Target, a ferrous iron transporter FeoA-like domain-containing protein from Archaea: MMPLTIVTEGGECKVRSVRKTKTAPRLREMGFVDTAPLKVLSCNSAGVIVDLNGVRLALCRELASQIMVSC

Starting nanobody (VHH): QVQLQESGGGLVQAGGSLRLSCTYSGQTSSIGRMGWFRQAPGKERETVATIFLELGIIQYADAVKGRFTISRDNAKDTVYLEMNSLKPEDTAVYYCASSSGYGLRSGNWNWGQGTQVTVSS

Predicted structure:
Amino acid sequence: MMPLTIVTEGGECKVRSVRKTKTAPRLREMGFVDTAPLKVLSCNSAGVIVDLNGVRLALCRELASQIMVSC
Amino acid sequence: QVQLQESGGGLVQAGGSLRLSCTYSGQTSSIGRMGWFRQAPGKERETVATIFLELGIIQYADAVKGRFTISRDNAKDTVYLEMNSLKPEDTAVYYCASSSGYGLRSGNWNWGQGTQVTVSS
């Protein structure tokens, strides 16, 4: 289990958890929930672009680091 | 109710730039997501870009990625669409929209009246 920010580009993952922060409920409402399929499309110093359930989302690195995945 | 006021549309040459603004008011604490949509004559309304206000998470349509930027100014309760490298294919009525939901497939958008963008070749 690892934070989203260290996943190699192209990695096909499943969400496992979200860190216990004030943003966690909102992240879960968007679909960052256990077993949700997630693919990392781009990861660099500016942020992370993912495909979550077929939707492309751009997240800053701070927020992306709160999402734990298994690949 | 959330009221939306778009501005910034107009006529521009291909390769040019425009910035659209959308000022929102009313029950703004209920807004989860804002976005820009467009509708060309004879086509269905399509997503251009959306932003989740609290988290700052952004979605762009493939056709505008790298050319358009959505942003917000919380002090002015305004969302912007910076449009660069405009093409005739970008000609449409552009709508600002808001939604109270945080779901990725929210269909309950509250629409502005739209602003015309015309890109001449």
């Amino acid at each position: 289990m690892m934070p989203l920010t260290i996943v190699t580009e192209g990695g096909e993952c499943k969400v496992r958890s979200v860190r216990k922060t004030k943003t966690a409920p909102r992240l879960r409402e968007m679909g960052f929930v256990d077993t949700a399929p997630l693919k990392v499309l781009s990861c660099n110093s500016a942020g992370v672009i993912v495909d979550l359930n077929g939707v492309r989302l751009a997240l800053c690195r701070e927020l992306a680091s709160q999402i734990m995945v298994s690949c | 109710q959330v009221q939306l006021q778009e501005s910034g549309g107009g006529l521009v040459q291909a390769g040019g730039s425009l910035r659209l603004s959308c000022t929102y008011s009313g029950q703004t604490s209920s807004i989860g997501r804002m976005g820009w949509f467009r509708q060309a004559p004879g086509k269905e309304r399509e997503t251009v870009a959306t932003i989740f206000l609290e988290l700052g998470i952004i979605q762009y349509a493939d056709a505008v990625k790298g050319r358009f930027t959505i942003s917000r100014d919380n002090a002015k309760d305004t969302v912007y669409l910076e449009m660069n490298s405009l093409k005739p294919e970008d000609t449409a009525v552009y709508y600002c929209a808001s939604s109270s939901g945080y779901g990725l497939r929210s269909g309950n958008w509250n629409w502005g009246q739209g602003t015309q963008v015309t890109v001449s070749s």

The site spans helical target residues (T23, R26, L27, E29, M30, L63), strand residues (L52 and V55 through L59) and the loop residues F32 and N53. The nanobody meets it mainly with CDR2, joined by CDR3 and by framework residues D62 and K65, both near target R56. Numbering runs sequentially along each chain and follows no antibody scheme. The structures here are predictions, and every binding outcome is computed from them rather than measured. Each mutant is built on the current lead and compared with it, beginning with the starting nanobody.

The first mutant carries L55→F in CDR2, and predicted binding is sharply reduced. The leucine lies against target T23, R26 and L63, whereas the phenylalanine version cannot be placed on the target with confidence. A rigid ring may be the wrong shape for this helical surface. The edit is dropped.

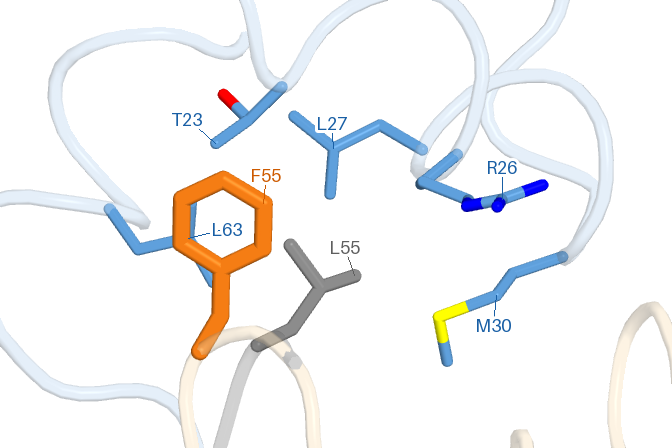
L55→F laid onto the earlier design's pose beside target T23, R26, L27, M30 and L63, with the old side chain gray, the new one orange and target residues blue. Each close-up shows one of several predicted models, with close polar atoms joined by dashes; the description keeps to bonds found in a majority of the models.

With I58→L, also in CDR2, the modelled interaction gets stronger. Both residues make the same backbone-to-backbone hydrogen bond with target A58, so the local contacts do not explain the gain. Elsewhere, binder Y102 picks up target M30, and binder R105 loses its hydrogen bond to the backbone of target N53. Removing the branch next to the backbone may let the nanobody settle a little differently. This mutant becomes the current lead.

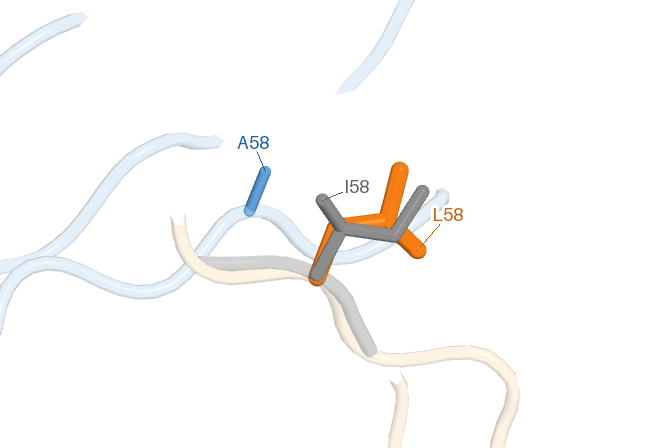
I58→L next to target A58.

R105→F in CDR3 leaves predicted binding essentially unchanged. The arginine has no consistent partner in the current lead. The ring rests against target N53 and V55, and binder Y102 gains a contact with target E29, but the added contacts bring no clear benefit. The lead keeps R105.

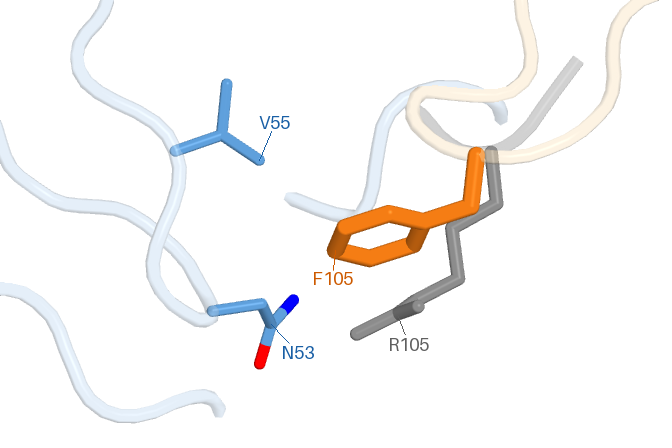
R105→F with target N53 and V55.

Next door, L104→R makes the modelled interaction weaker. The leucine covers a hydrophobic patch formed by target M30, L52, V55 and L57. The arginine gives that up and only grazes target E29 and N53, while binder Y102 loses its contact with target M30. A charged side chain is probably a poor match for such a nonpolar patch, and L104 stays.

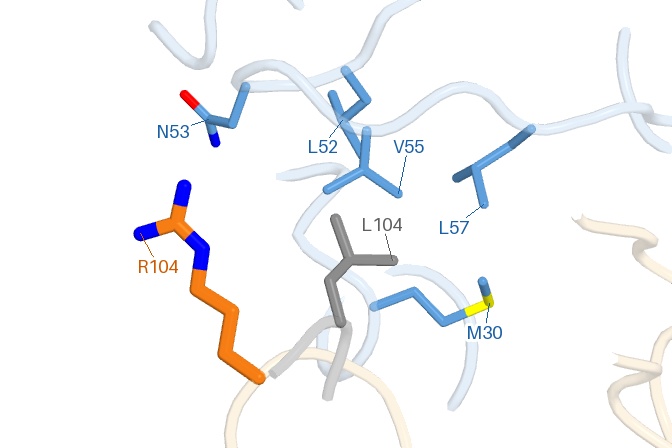
L104→R with target M30, L52, N53, V55 and L57.

Under L55→Y, predicted binding falls a long way. In the current lead, the leucine nestles among target T23, R26, L27, M30 and L63. The tyrosine mutant yields no dependable model of the complex. As with phenylalanine, the likely difficulty is fitting a flat ring where leucine sits, and the edit is discarded.

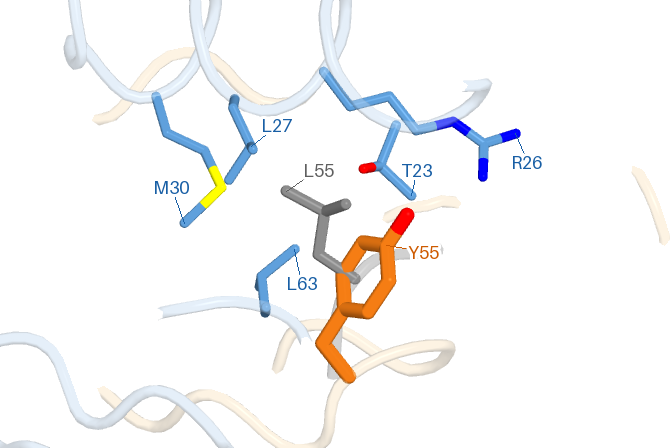
L55→Y among target T23, R26, L27, M30 and L63.

The CDR2 edit F52→Y leaves the modelled interaction about where it was. Either ring leans on target M30, and in the mutant binder R105 recovers its hydrogen bond to the backbone of target N53. The added hydroxyl finds no target partner and seems simply to be tolerated. The lead retains F52.

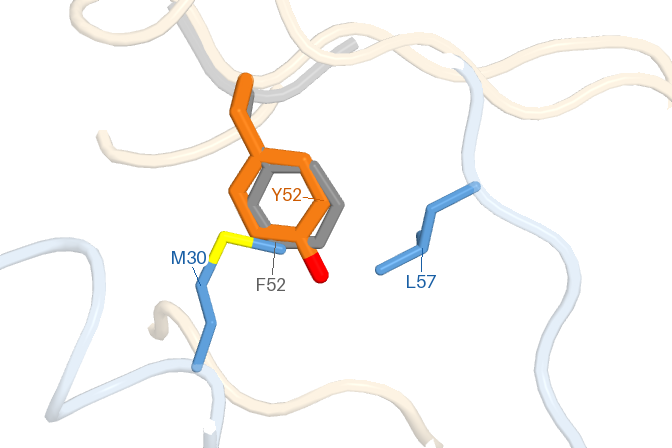
F52→Y near target M30 and L57.

For L58→W, the modelled interaction is much weaker. The backbone hydrogen bond to target A58 survives, and the indole adds contacts with target A58, L59 and C60. Binder G56 also forms a backbone hydrogen bond with target C60. Meanwhile, binder L55 loses target L27, and binder Y102 trades target M30 for contact and a backbone hydrogen bond with target E29. The bulky ring may shift the nanobody away from a better fit, so extra contacts need not mean a better design. L58 remains.

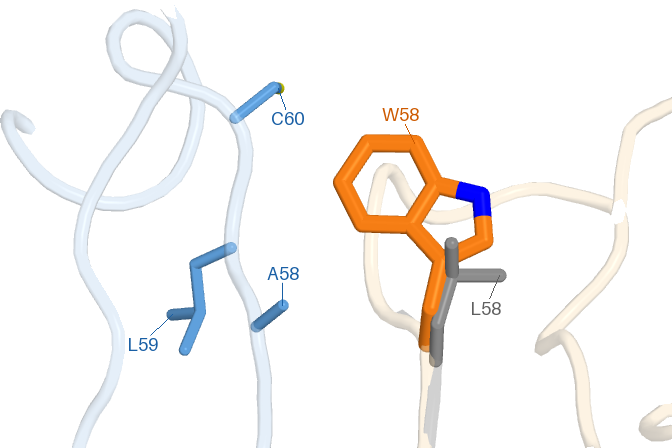
L58→W alongside target A58, L59 and C60.

Y102→I in CDR3 brings a large reduction in predicted binding. The tyrosine touches target R26 and M30, and the isoleucine keeps both and adds E29. The contacts alone do not account for the drop, though a small aliphatic group may be a poor substitute for a broad, polar-tipped ring beside an arginine. The edit is not kept.

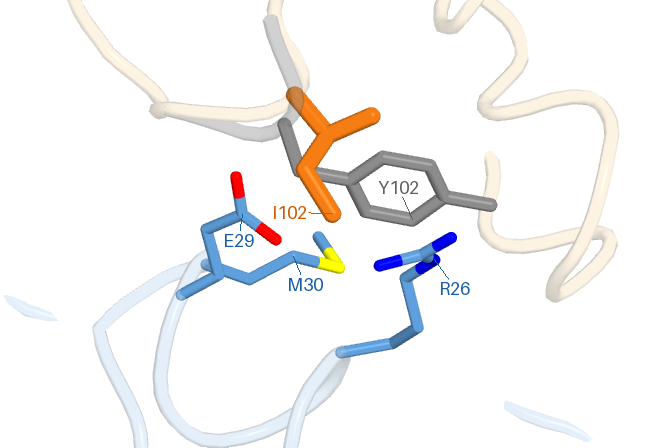
Y102→I with target R26, E29 and M30.

When CDR2 takes I57→P, predicted binding is heavily reduced. The isoleucine reaches into a hydrophobic cluster of target M30, L57, L59 and L63, and with proline no reliable bound arrangement emerges. Proline has less reach and also constrains the backbone, right beside the residue that hydrogen-bonds to target A58. Either effect could be responsible, and I57 stays.

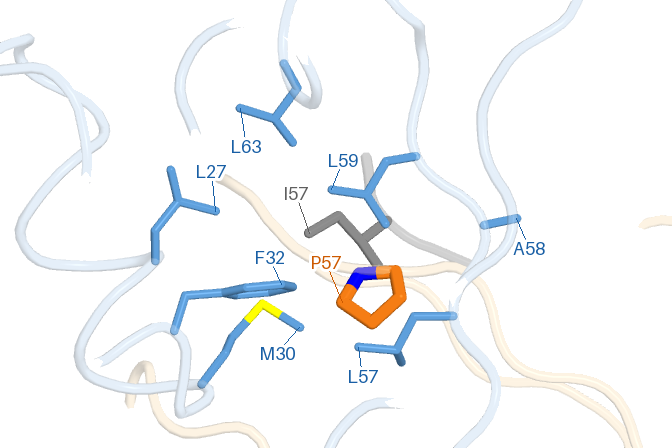
I57→P laid onto the earlier design's pose, with target L27, M30, F32, L57, A58, L59 and L63.

The Q59→F mutant, again in CDR2, has a far weaker modelled interaction. The glutamine lies against target V55, while the mutant's position on the target is uncertain. A hydrophobic ring might seem a natural partner for valine, but this spot may need a slimmer or more polar side chain. The lead is left as it is.

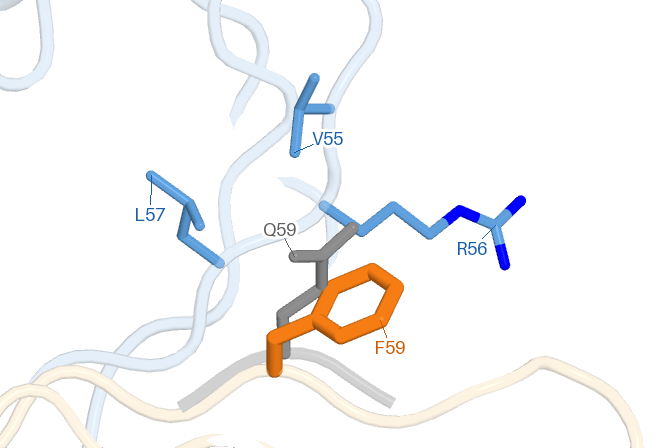
Q59→F beside target V55, R56 and L57.

Shortening a CDR2 acid with E54→D improves predicted binding. Aspartate keeps both the close contact and the salt bridge that glutamate makes with target R26. Binder Y102 exchanges its contact with target M30 for one with target E29, to which its backbone now hydrogen-bonds. The shorter acid may hold the charge pair with less flexibility, although the contacts do not settle the cause. This mutant, carrying L58 and D54, is now the current lead.

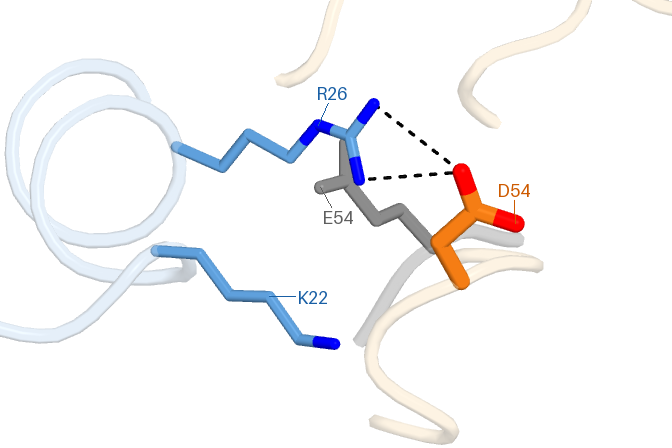
E54→D with target K22 and R26.

Trimming I57→V gives a weaker modelled interaction. Valine still meets target M30, L57 and L59 but no longer reaches L63. Together with the proline result, this suggests that the position needs enough hydrophobic length to span the cluster. Isoleucine is retained.

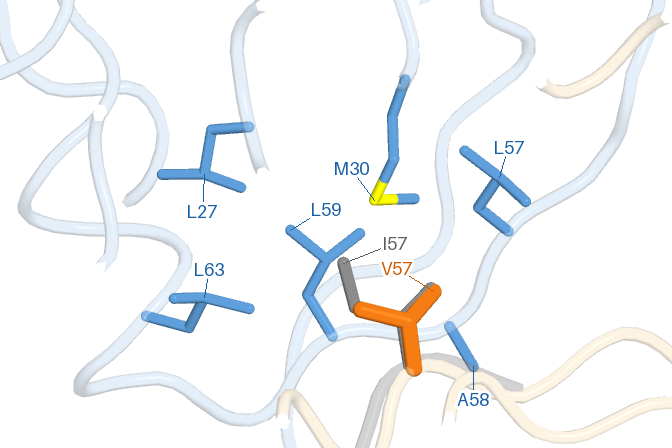
I57→V among target L27, M30, L57, A58, L59 and L63.

Predicted binding drops steeply with Y102→F. The ring still touches target R26 and E29, but the hydrogen bond from this residue's backbone to target E29 is gone. Only the hydroxyl has been removed, so it may help position the ring and its loop. An aromatic ring alone appears insufficient, and the lead keeps Y102.

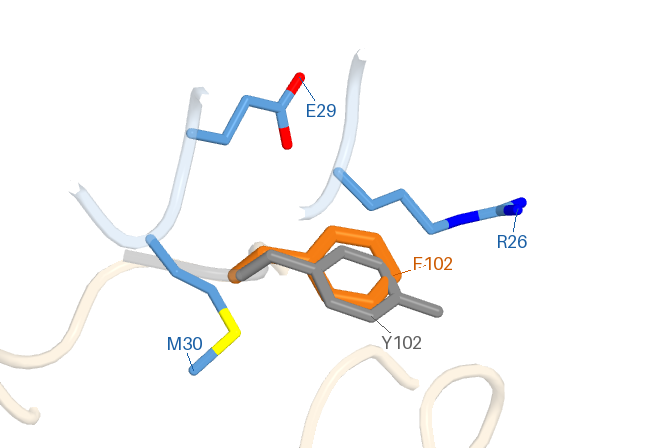
Y102→F with target R26, E29 and M30.

F52→Q makes the modelled interaction much weaker. Phenylalanine rests on target M30, whereas the glutamine mutant has no trustworthy placement. Since tyrosine is tolerated here, the ring is probably what matters, in keeping with the favorable contacts that aromatics often make with methionine. The edit is set aside.

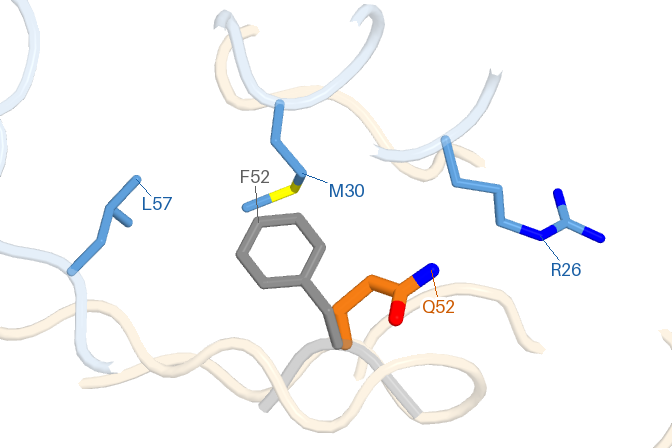
F52→Q near target R26, M30 and L57.

With Y102→V, predicted binding is again greatly reduced. Valine touches target R26 and hydrogen-bonds to it through its own backbone, but loses both of the tyrosine's interactions with target E29. Isoleucine, phenylalanine and valine all lack the hydroxyl-bearing ring, which suggests that the whole tyrosine side chain is needed. It stays in place.

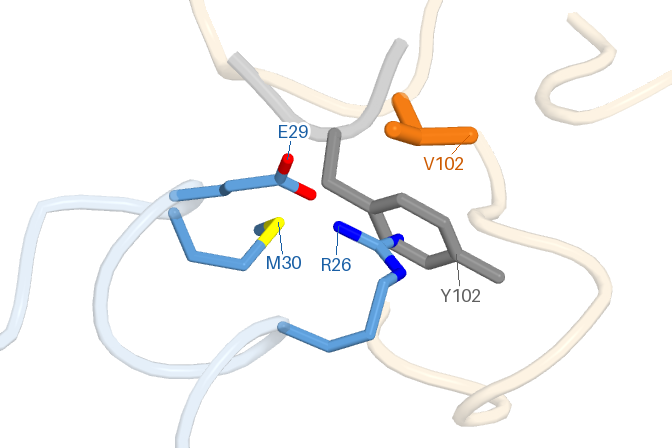
Y102→V with target R26, E29 and M30.

The isomer swap L55→I weakens the modelled interaction severely. Leucine contacts target T23, R26, M30 and L63 in the current lead, and the isoleucine mutant gives no convincing complex. Size and hydrophobicity hardly change, so this result and the two aromatic ones point to a need for leucine's particular shape. L55 is kept.

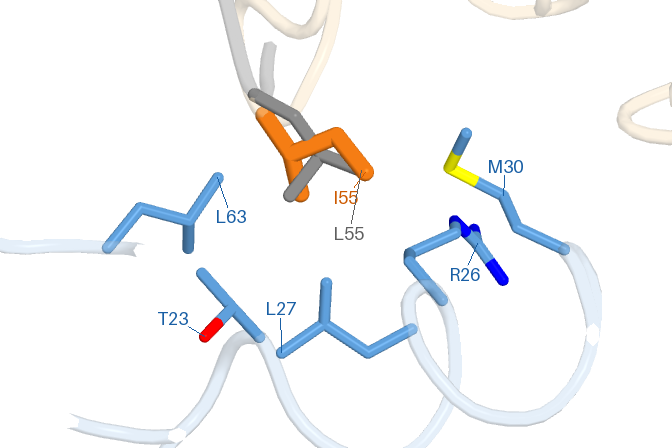
L55→I among target T23, R26, L27, M30 and L63.

R105→F is tried on the lead that now carries D54, and predicted binding is improved. Here the arginine hydrogen-bonds to the backbone of target N53, and the phenylalanine replaces that bond with contacts to target N53 and V55. The ring may extend the nonpolar cover provided by neighbouring binder L104. It made the same contacts without benefit before E54→D, so its value seems to depend on the rest of the interface, for reasons the contacts leave open. This mutant becomes the current lead.

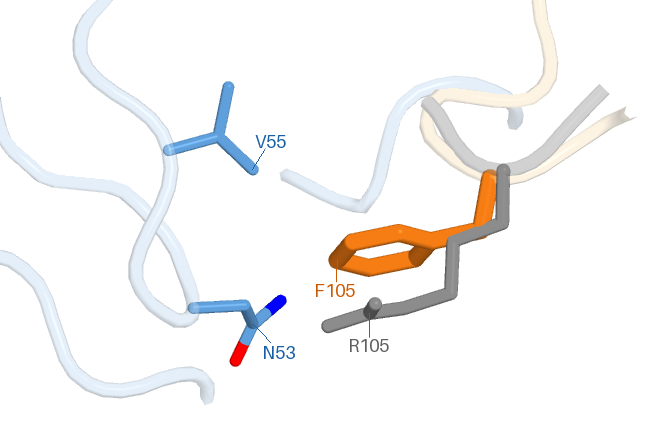
R105→F against target N53 and V55.

The best design overall combines E54→D, I58→L and R105→F. Its predicted binding is greatly improved over the starting nanobody, and its interface is modelled with moderate confidence.

Final nanobody: QVQLQESGGGLVQAGGSLRLSCTYSGQTSSIGRMGWFRQAPGKERETVATIFLDLGILQYADAVKGRFTISRDNAKDTVYLEMNSLKPEDTAVYYCASSSGYGLFSGNWNWGQGTQVTVSS

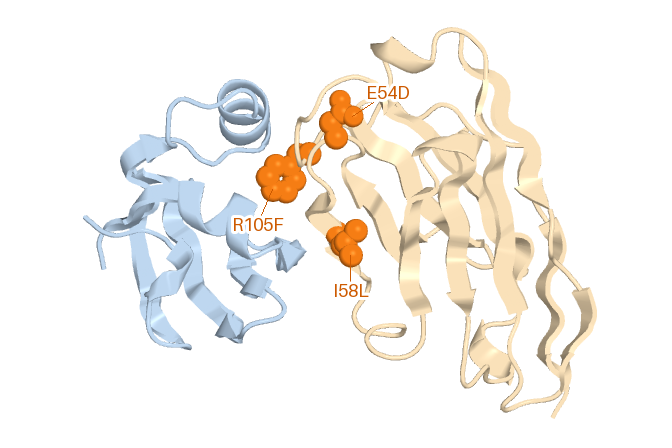
The whole final complex, with the target pale blue, the binder pale orange and the side chains that differ from the start shown as orange spheres.

Against this target, the predictions favor closely fitted hydrophobic side chains around target M30. In CDR2, that means an aromatic ring at binder position 52, leucine at 55 against the helical surface, and isoleucine at 57 reaching as far as target L63. In CDR3, leucine at 104 covers target M30, V55 and L57, and phenylalanine at 105 helps when D54 is present.

Around that core, the predictions favor aspartate over glutamate at binder position 54 for the salt bridge with target R26. They also favor tyrosine at 102, which in the final model hydrogen-bonds to both target R26 and E29. Leucine does best of the residues tried at 58, where the backbone pairs with target A58, and glutamine is preferred to phenylalanine at 59. Binder D62 forms a salt bridge with target R56, and binder K65 sits close to that same positive charge, but neither was edited.

The edits to avoid, according to the predictions, are rings or isoleucine at binder position 55, valine or proline at 57, tryptophan at 58, phenylalanine at 59, glutamine at 52, arginine at 104 and nonpolar replacements for Y102. Even conservative swaps can be costly here, and a good fit appears to matter more than added contacts.